Nanobody design against a clostridial thioredoxin-like protein

The target is a thioredoxin-like fold domain-containing protein from Clostridia, possibly a single domain of it.

Target sequence: MAVDVVVFGTTAPSSGCGCCSTACCDPRQSMEKEAGGLKGSLVERFGEGVRFRYVDIMSKEMKDYPEIQKILNRVHLPLTVINGKPSFHGGLSVEKIAGAVSELLK

Starting nanobody, numbered sequentially along the chain: QVKLEESGGGLVQAGGSLRLSCAASGRTFSLSNVGWFRQTPGKERELVAAIYFETDSTHYADSVKGRFTISRDNAKSTVYLQMNSLKPEDTAVYYCAAGDDEYGDLYWGPGTQVTVSS

Here is the predicted structure of the unmutated complex.
């Protein structure tokens, strides 16, 4: 059975940075963009062994996660939930998350 | 359809407090959450605080944790943002936004200006 990785965060709108060309609006500062990089790394390492979702905390999908809603005031975003268990928060470490996925696939 | 209107903004000195209100009217029984966002000119809107109606659970941006409190009035279709220990960096237009549990789009208010002088 595939390991389920869900990252909860905020979605930045299209960049409205009026101060510069493309360099001022570096997408690496978006939680969602960082999560896309994580998805790519996990899929590359584990293929069909991992499923990945990014959930915006203002989205309707949050109705499916009342247990996550209840802890949001105690964690820092982004929050990584692996097989329904909150596992990491306050950043996205590819190595820590991949390590946790690898252990569950054993 | 849901209509939102913010109130309570204004000018306040650093260290001061304001309470913003977001009044909802229309078909409010389909709302699942309300968030407060803020925006300074030339920057994107950022989520400041959210409350989920089913669980009464809350979330705060790191920059406001411990200073701001989101709440709702059980009787009134109104959500509040209590803002304490205000800093000049909190100066922005504050918007409330409400999520519909059927469509996923946010309904937005027109915004209220908060200005914090040093």
């Amino acid at each position: 059975m595939a390991v389920d990785v869900v990252v909860f965060g905020t979605t930045a709108p299209s960049s409205g940075c009026g101060c510069c060309s493309t360099a001022c609006c570096d997408p690496r500062q978006s939680m969602e963009k960082e999560a896309g990089g994580l998805k790519g790394s996990l899929v590359e390492r584990f293929g069909e062994g991992v499923r990945f979702r990014y959930v915006d905390i203002m989205s309707k999908e949050m109705k499916d996660y009342p247990e996550i809603q209840k802890i949001l005031n105690r964690v820092h975003l982004p929050l990584t939930v692996i097989n329904g268990k909150p596992s990491f928060h306050g950043g996205l470490s590819v190595e820590k998350i991949a390590g946790a996925v690898s252990e569950l696939l054993k | 359809q849901v209509k939102l209107e913010e109130s309570g903004g204004g000018l306040v000195q650093a260290g001061g407090s304001l309470r913003l209100s977001c009044a909802a009217s229309g078909r409010t029984f389909s709302l699942s959450n309300v968030g407060w966002f803020r925006q300074t000119p030339g920057k994107e809107r950022e989520l400041v605080a959210a409350i989920y109606f089913e669980t009464d659970s809350t979330h705060y941006a790191d920059s406001v944790k411990g200073r701001f409190t989101i709440s709702r009035d059980n009787a009134k279709s109104t959500v509040y943002l209590q803002m304490n220990s205000l800093k000049p960096e909190d100066t922005a237009v504050y918007y409330c936004a409400a999520g519909d549990d059927e469509y996923g789009d946010l309904y937005w208010g027109p915004g209220t200006q908060v200005t914090v002088s040093s």

Nothing here rests on measurement; all structures and effects on binding are predicted.

The first variant combines N33L and G35Y in CDR1 with Y103F in CDR3. The binder's Asn33 grazes target Ile57, Met58 and Ser59, while Gly35 lies just against Met58 and Tyr103 against Lys60. The combination is predicted to be strongly affinity-reducing and is dropped. No reliable complex emerges. A ring replacing glycine beside Met58 may simply have no room, though the mutations cannot be judged separately.

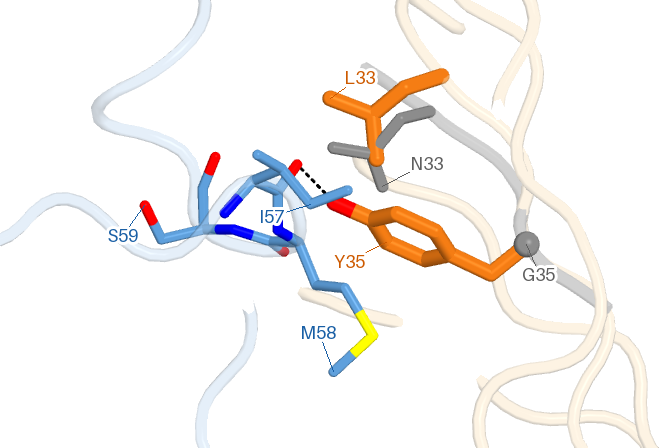
N33L and G35Y near target Ile57, Met58 and Ser59, with old side chains in gray, new ones in orange and target residues in blue. The close-ups each come from a single predicted structure, whose polar contacts are dashed; some don't hold up in repeat predictions, and the text doesn't count them.

G104T replaces a CDR3 glycine that makes marginal contact with target Lys60. With it, the binder is predicted to bind more tightly, and this variant becomes the current lead. Thr104 touches Lys60 just as lightly, so the contacts do not explain the gain. A branched residue may help by restricting the loop's flexibility.

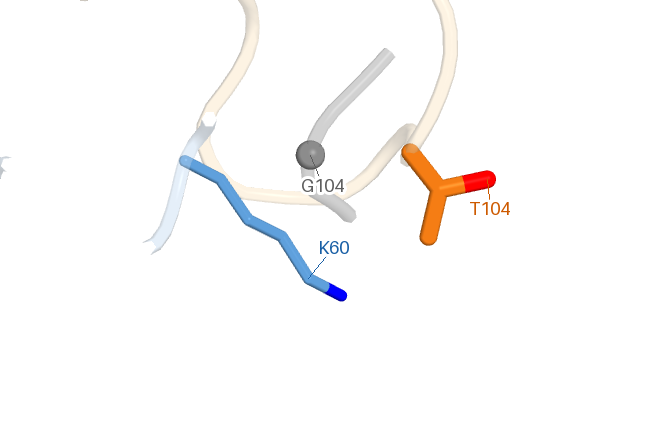
G104T beside target Lys60.

The next variant carries T58L and H59F in CDR2 and D101S in CDR3. The binder's Thr58 shares a backbone hydrogen bond with target Asn73. His59 rests against Ile57, Leu72 and Leu77 and bonds to the Leu72 backbone. Asp101, salt-bridged to Lys63 in the starting model, now only skims Lys60 and Lys63. Set against the current lead, predicted binding is superior, and all three mutations carry forward. Phe59 keeps the hydrophobic contacts without the hydrogen bond, Leu58 loses the bond to Asn73, and Ser101 brushes Lys60. A nonpolar ring may suit the aliphatic patch well enough to offset these losses, but its contribution is not isolated.

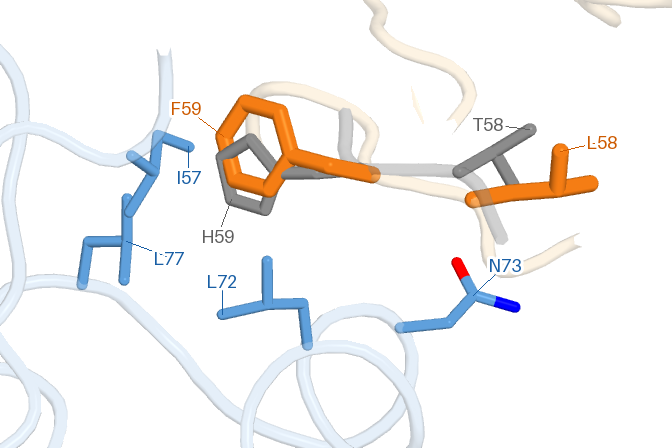
H59F and T58L with target Ile57, Leu72, Asn73 and Leu77.

The reversions L58T and F59H come with G99R in CDR3. In the current lead, Leu58 lightly touches target Leu72 and Asn73, Phe59 covers the aliphatic patch, and Gly99 has no steady contact. This variant is classed as strongly affinity-reducing in the model and is set aside. Both earlier hydrogen bonds return, and Arg99 bonds to the target's Met58 backbone while lying against Ser59 and Lys60. Since Thr58 and His59 were present in earlier leads, suspicion falls mainly on arginine, which brings bulk and positive charge next to a lysine.

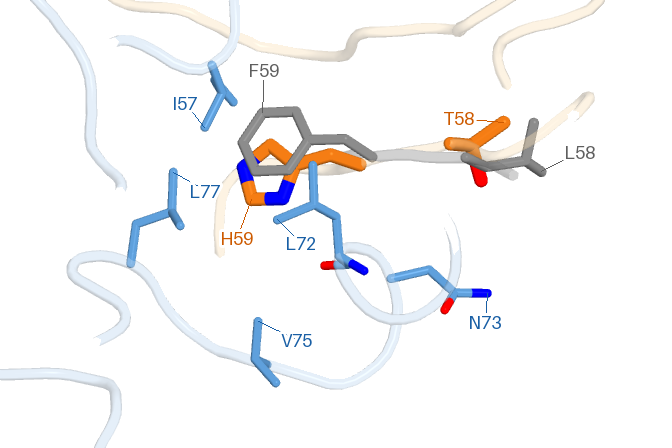
F59H and L58T with target Ile57, Leu72, Asn73, Val75 and Leu77.

A50R in CDR2 is combined with Y103D and L106I in CDR3. The binder's Ala50 just reaches target Met58, Leu106 sits against that same methionine, and Tyr103 grazes Lys60. The computed effect is a large reduction in affinity, so the current lead stands. Arg50 contacts Ile57 and Met58 and hydrogen-bonds to Gln69 and the Ile57 backbone, while Ile106 and Asp103 contact much what their predecessors did. However, the binder shifts: framework Leu47 loses Ile57 and Met58, and Glu44 loses Ala12. The long arginine probably makes its contacts by displacing existing ones.

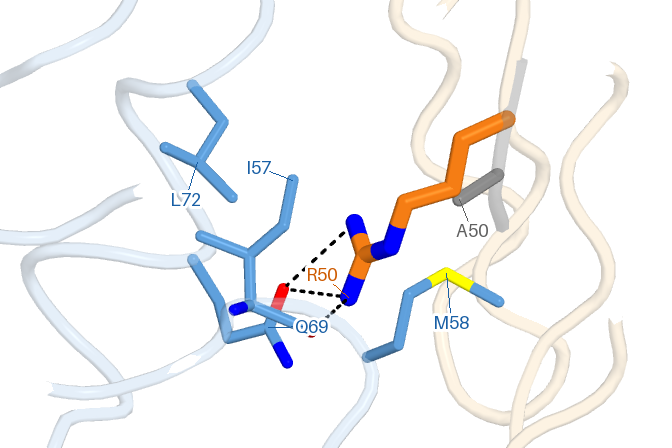
A50R with target Ile57, Met58, Gln69 and Leu72.

N33Y, S57H and F59L replace a binder asparagine at the edge of target Met58, a serine against Gln69, and the phenylalanine over Ile57, Leu72 and Leu77. With these mutations, the modelled binder appears to bind far less tightly, and none is kept. The complex cannot be placed with confidence. Crowding from the new rings and loss of the old one are both plausible causes.

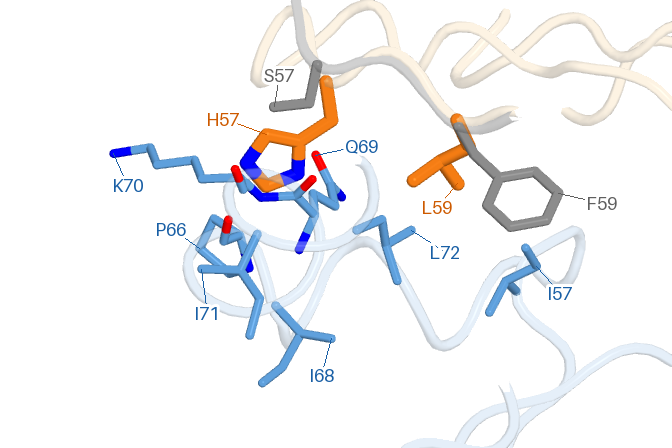
F59L and S57H laid onto the earlier design's pose, with target Ile57, Pro66, Gln69, Lys70 and Leu72 among the residues drawn.

F59Y adds a hydroxyl to the ring on the target's aliphatic patch, and D100E lengthens a CDR3 residue that skims Lys60. Predicted binding is essentially indistinguishable from that of the current lead, which stays. Tyr59 retains Ile57, Leu72 and Leu77, and Glu100 remains peripheral. The ring seems to do the work at position 59, with little to gain from the hydroxyl.

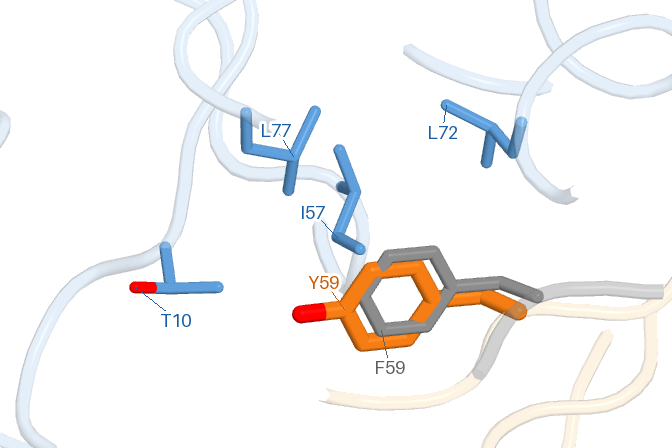
F59Y with target Thr10, Ile57, Leu72 and Leu77.

N33W and F59M again change the binder's light contact with target Met58 and its ring over the aliphatic patch. The predicted classification is strongly affinity-reducing, and the pair is discarded. Trp33 lies against Met58 and bonds to its backbone, and Met59 reaches the same residues as phenylalanine. Binder Ala50 and Tyr52 also gain contact with Met58, but Leu106 loses it. The tryptophan may disturb the fit around Met58, or flexible methionine may be a poor substitute for a ring.

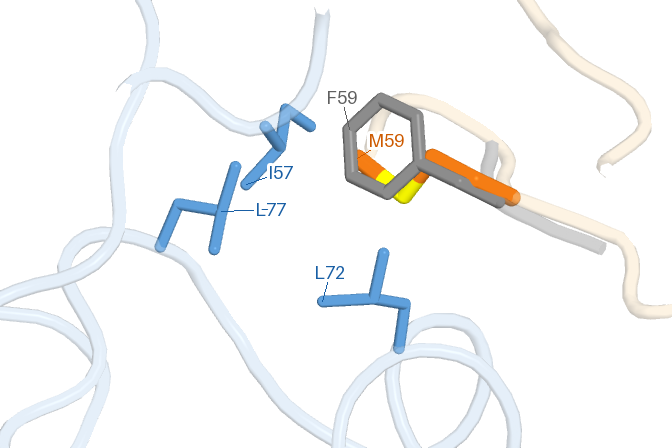
F59M with target Ile57, Leu72 and Leu77.

D100L and S101E alter neighbouring CDR3 residues that only brush target Lys60. In the model this change is roughly affinity-neutral, and it is not adopted. Leu100 has no consistent contact, while Glu101 hydrogen-bonds to Lys60 through its own backbone. Moving the negative charge along the loop seems to matter little, perhaps because this edge is exposed to solvent.

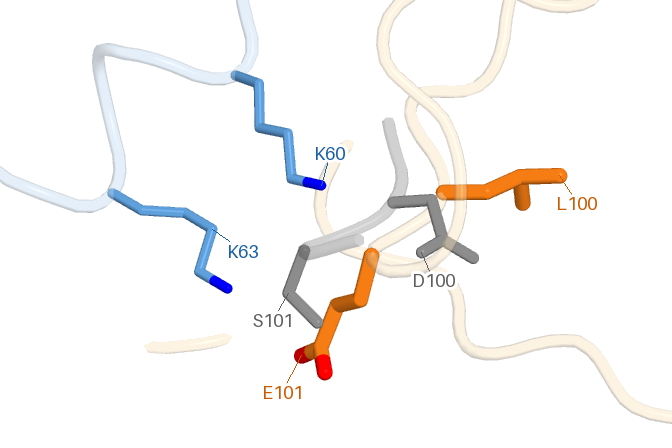
S101E and D100L near target Lys60 and Lys63.

S57G removes the binder side chain resting on target Gln69, and L58T replaces the leucine that grazes Leu72 and Asn73. With this pair, the binder is expected to bind more tightly, giving a new current lead. Thr58 restores the backbone hydrogen bond with Asn73. Gly57 only lightly touches Gln69 and Lys70, while binder Thr55 gains close contact with Gln69. Glycine may let CDR2 settle against the target helix, and threonine may favor the extended backbone needed to pair with Asn73, but neither can be credited alone.

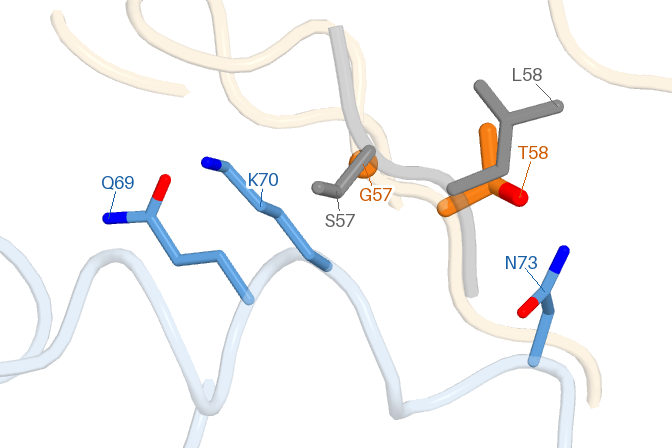
L58T and S57G with target Gln69, Lys70 and Asn73.

G35L and G57A add side chains to binder glycines, the first just touching target Met58 and the second Gln69 and Lys70. Against the current lead, computed binding is far inferior, and both glycines stay. The model finds no dependable binding arrangement. Earlier leads accommodated serine at 57, so alanine is the less likely problem. Leucine at 35, like tyrosine before it, probably takes up space needed around Met58.

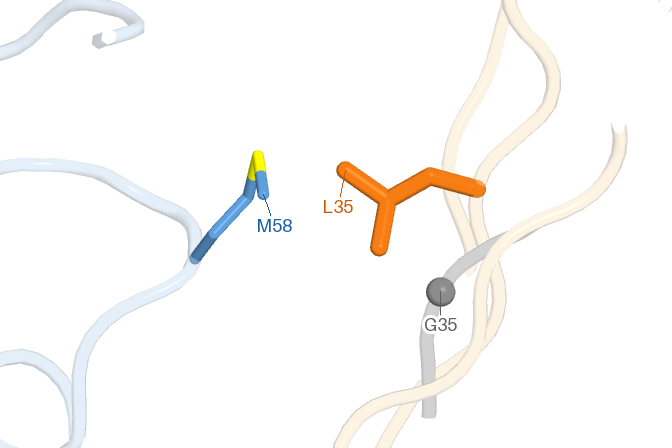
G35L beside target Met58.

Y52Q replaces a CDR2 tyrosine that hydrogen-bonds to the backbone of target Ile57 and nestles against Met62, Gln69 and Leu72. This single mutation is classed as strongly affinity-reducing by prediction and is not kept. Gln52 preserves the hydrogen bond and the Gln69 contact but loses Met62 and Leu72. Binder Asn33 gains packing and a backbone bond with Met58, without making up the deficit. The hydrogen bond alone appears insufficient, and the ring's hydrophobic contacts likely matter a great deal.

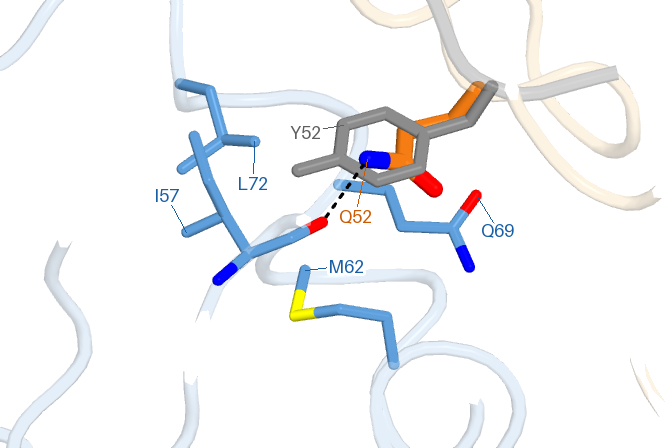
Y52Q with target Ile57, Met62, Gln69 and Leu72.

A50L and Y52W enlarge the binder alanine bordering target Met58 and that same tyrosine, with its bond to Ile57 and contacts with Met62, Gln69 and Leu72. The pair is predicted to reduce affinity, and the current lead is unchanged. Leu50 presses against Ile57 and Met58, and Asn33 again bonds to the Met58 backbone. Trp52 keeps the ring contacts and touches Ile57, but loses the hydrogen bond. Taken with Y52Q, this suggests the site wants both a ring and a well-placed donor, although crowding by Leu50 could also explain the loss.

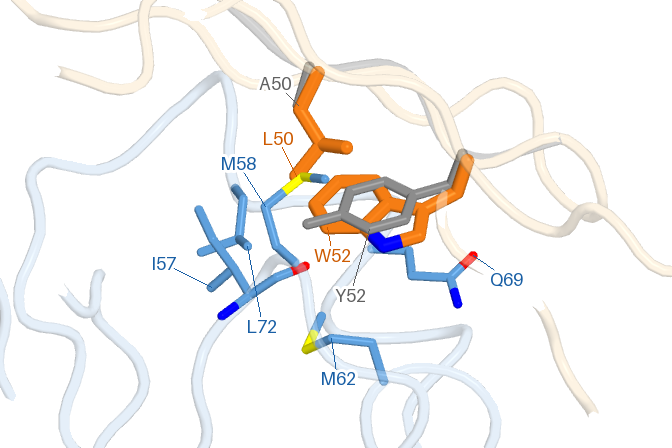
Y52W and A50L with target Ile57, Met58, Met62, Gln69 and Leu72.

D100Y, S101W and T104W place aromatics at CDR3 positions that all skim target Lys60, with Ser101 also near Lys63. With them, the binder is predicted to bind much less tightly, and the variant is dropped. No trustworthy complex is obtained. So much bulk may distort the loop or fit poorly against this charged stretch of the target.

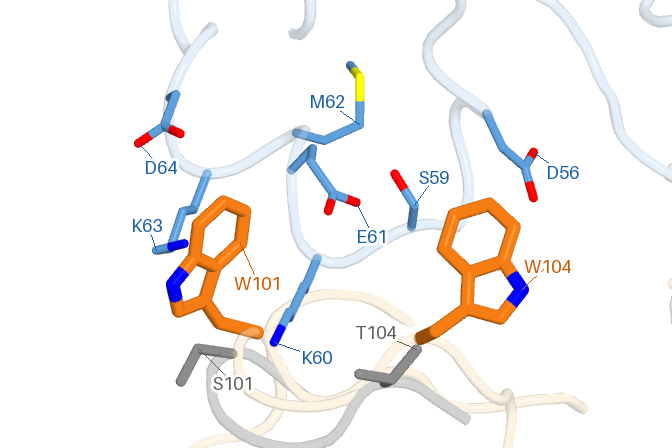
T104W and S101W laid onto the earlier design's pose, with target residues Asp56 and Ser59 through Asp64.

G35Y is paired with T55Y. The binder's Gly35 borders target Met58, while Thr55 in CDR2 lies against Pro66, Gln69 and Lys70 and hydrogen-bonds to Gln69. Modelled binding is far inferior to that of the current lead, which is retained. Again the binder has no well-defined placement. Every variant enlarging position 35 has behaved this way, so the result says little about Tyr55 itself.

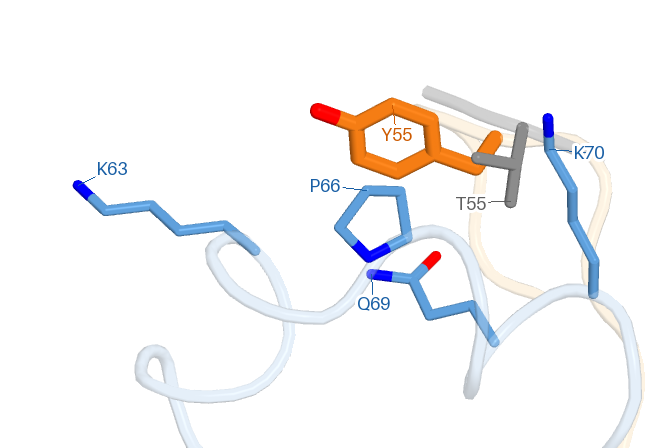
T55Y with target Lys63, Pro66, Gln69 and Lys70.

S101G removes a CDR3 side chain in faint contact with target Lys60 and Lys63. Its predicted classification is about affinity-neutral, so serine stays. Gly101 keeps the same light contacts, suggesting that the serine side chain contributes little.

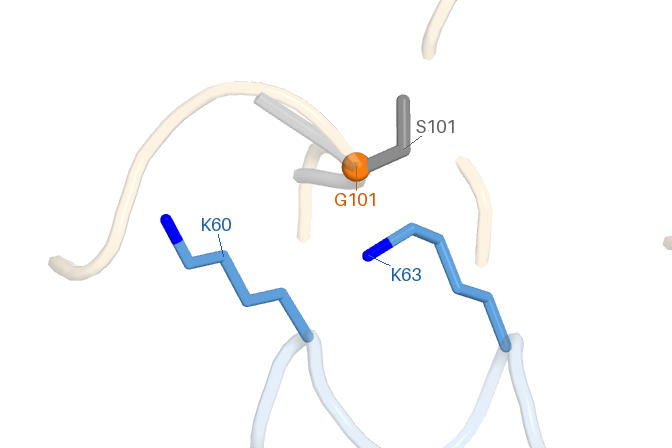
S101G near target Lys60 and Lys63.

The best design overall is the lead established by S57G and L58T. It differs from the start by S57G, H59F, D101S and G104T, with Thr58 restored. It has a confidently modelled interface and is predicted to bind far better than the starting nanobody.

Final sequence: QVKLEESGGGLVQAGGSLRLSCAASGRTFSLSNVGWFRQTPGKERELVAAIYFETDGTFYADSVKGRFTISRDNAKSTVYLQMNSLKPEDTAVYYCAAGDSEYTDLYWGPGTQVTVSS

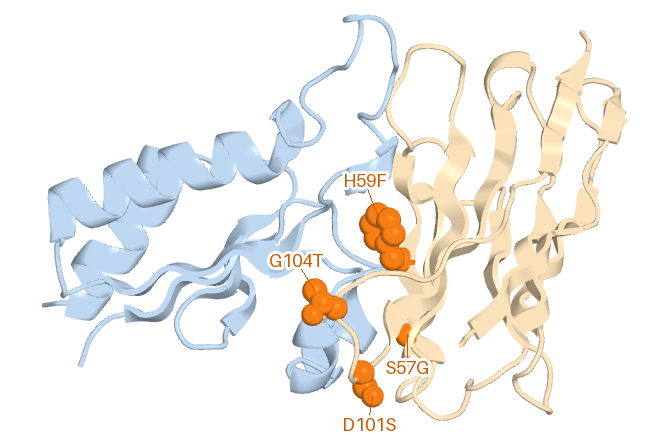
The whole final complex, with the target in pale blue, the binder in pale orange and side chains that differ from the start as orange spheres.

The predictions favor a binder that grips this target through CDR2 and the framework. Tyr52 has the clearest support, offering a ring to target Met62, Gln69 and Leu72 and a hydrogen bond to the Ile57 backbone. Position 59 does best with phenylalanine or tyrosine over Ile57, Leu72 and Leu77. The favored CDR2 also has Thr55 bonding to Gln69, glycine at 57, and Thr58 pairing with the Asn73 backbone.

Binder Phe37, Leu47 and Leu106 provide hydrophobic cover for target Met58. Framework Phe37, Arg45 and Trp108 meet Pro13, while Asp62 bonds to His76 and Lys65 to the Val75 backbone. These framework residues were never varied, so their roles rest on the modelled structure alone. In CDR3, the predictions prefer threonine to glycine at 104 and tolerate modest changes at 100 and 101.

The main thing the predictions disfavor is added bulk around target Met58. Every variant enlarging binder position 33, 35, 50 or 99 fares worse, though always alongside other mutations, and a cluster of aromatics facing Lys60 also does poorly. Extra contacts are no guarantee of a gain here, and the models favor keeping Gly35, Ala50 and Gly99 small.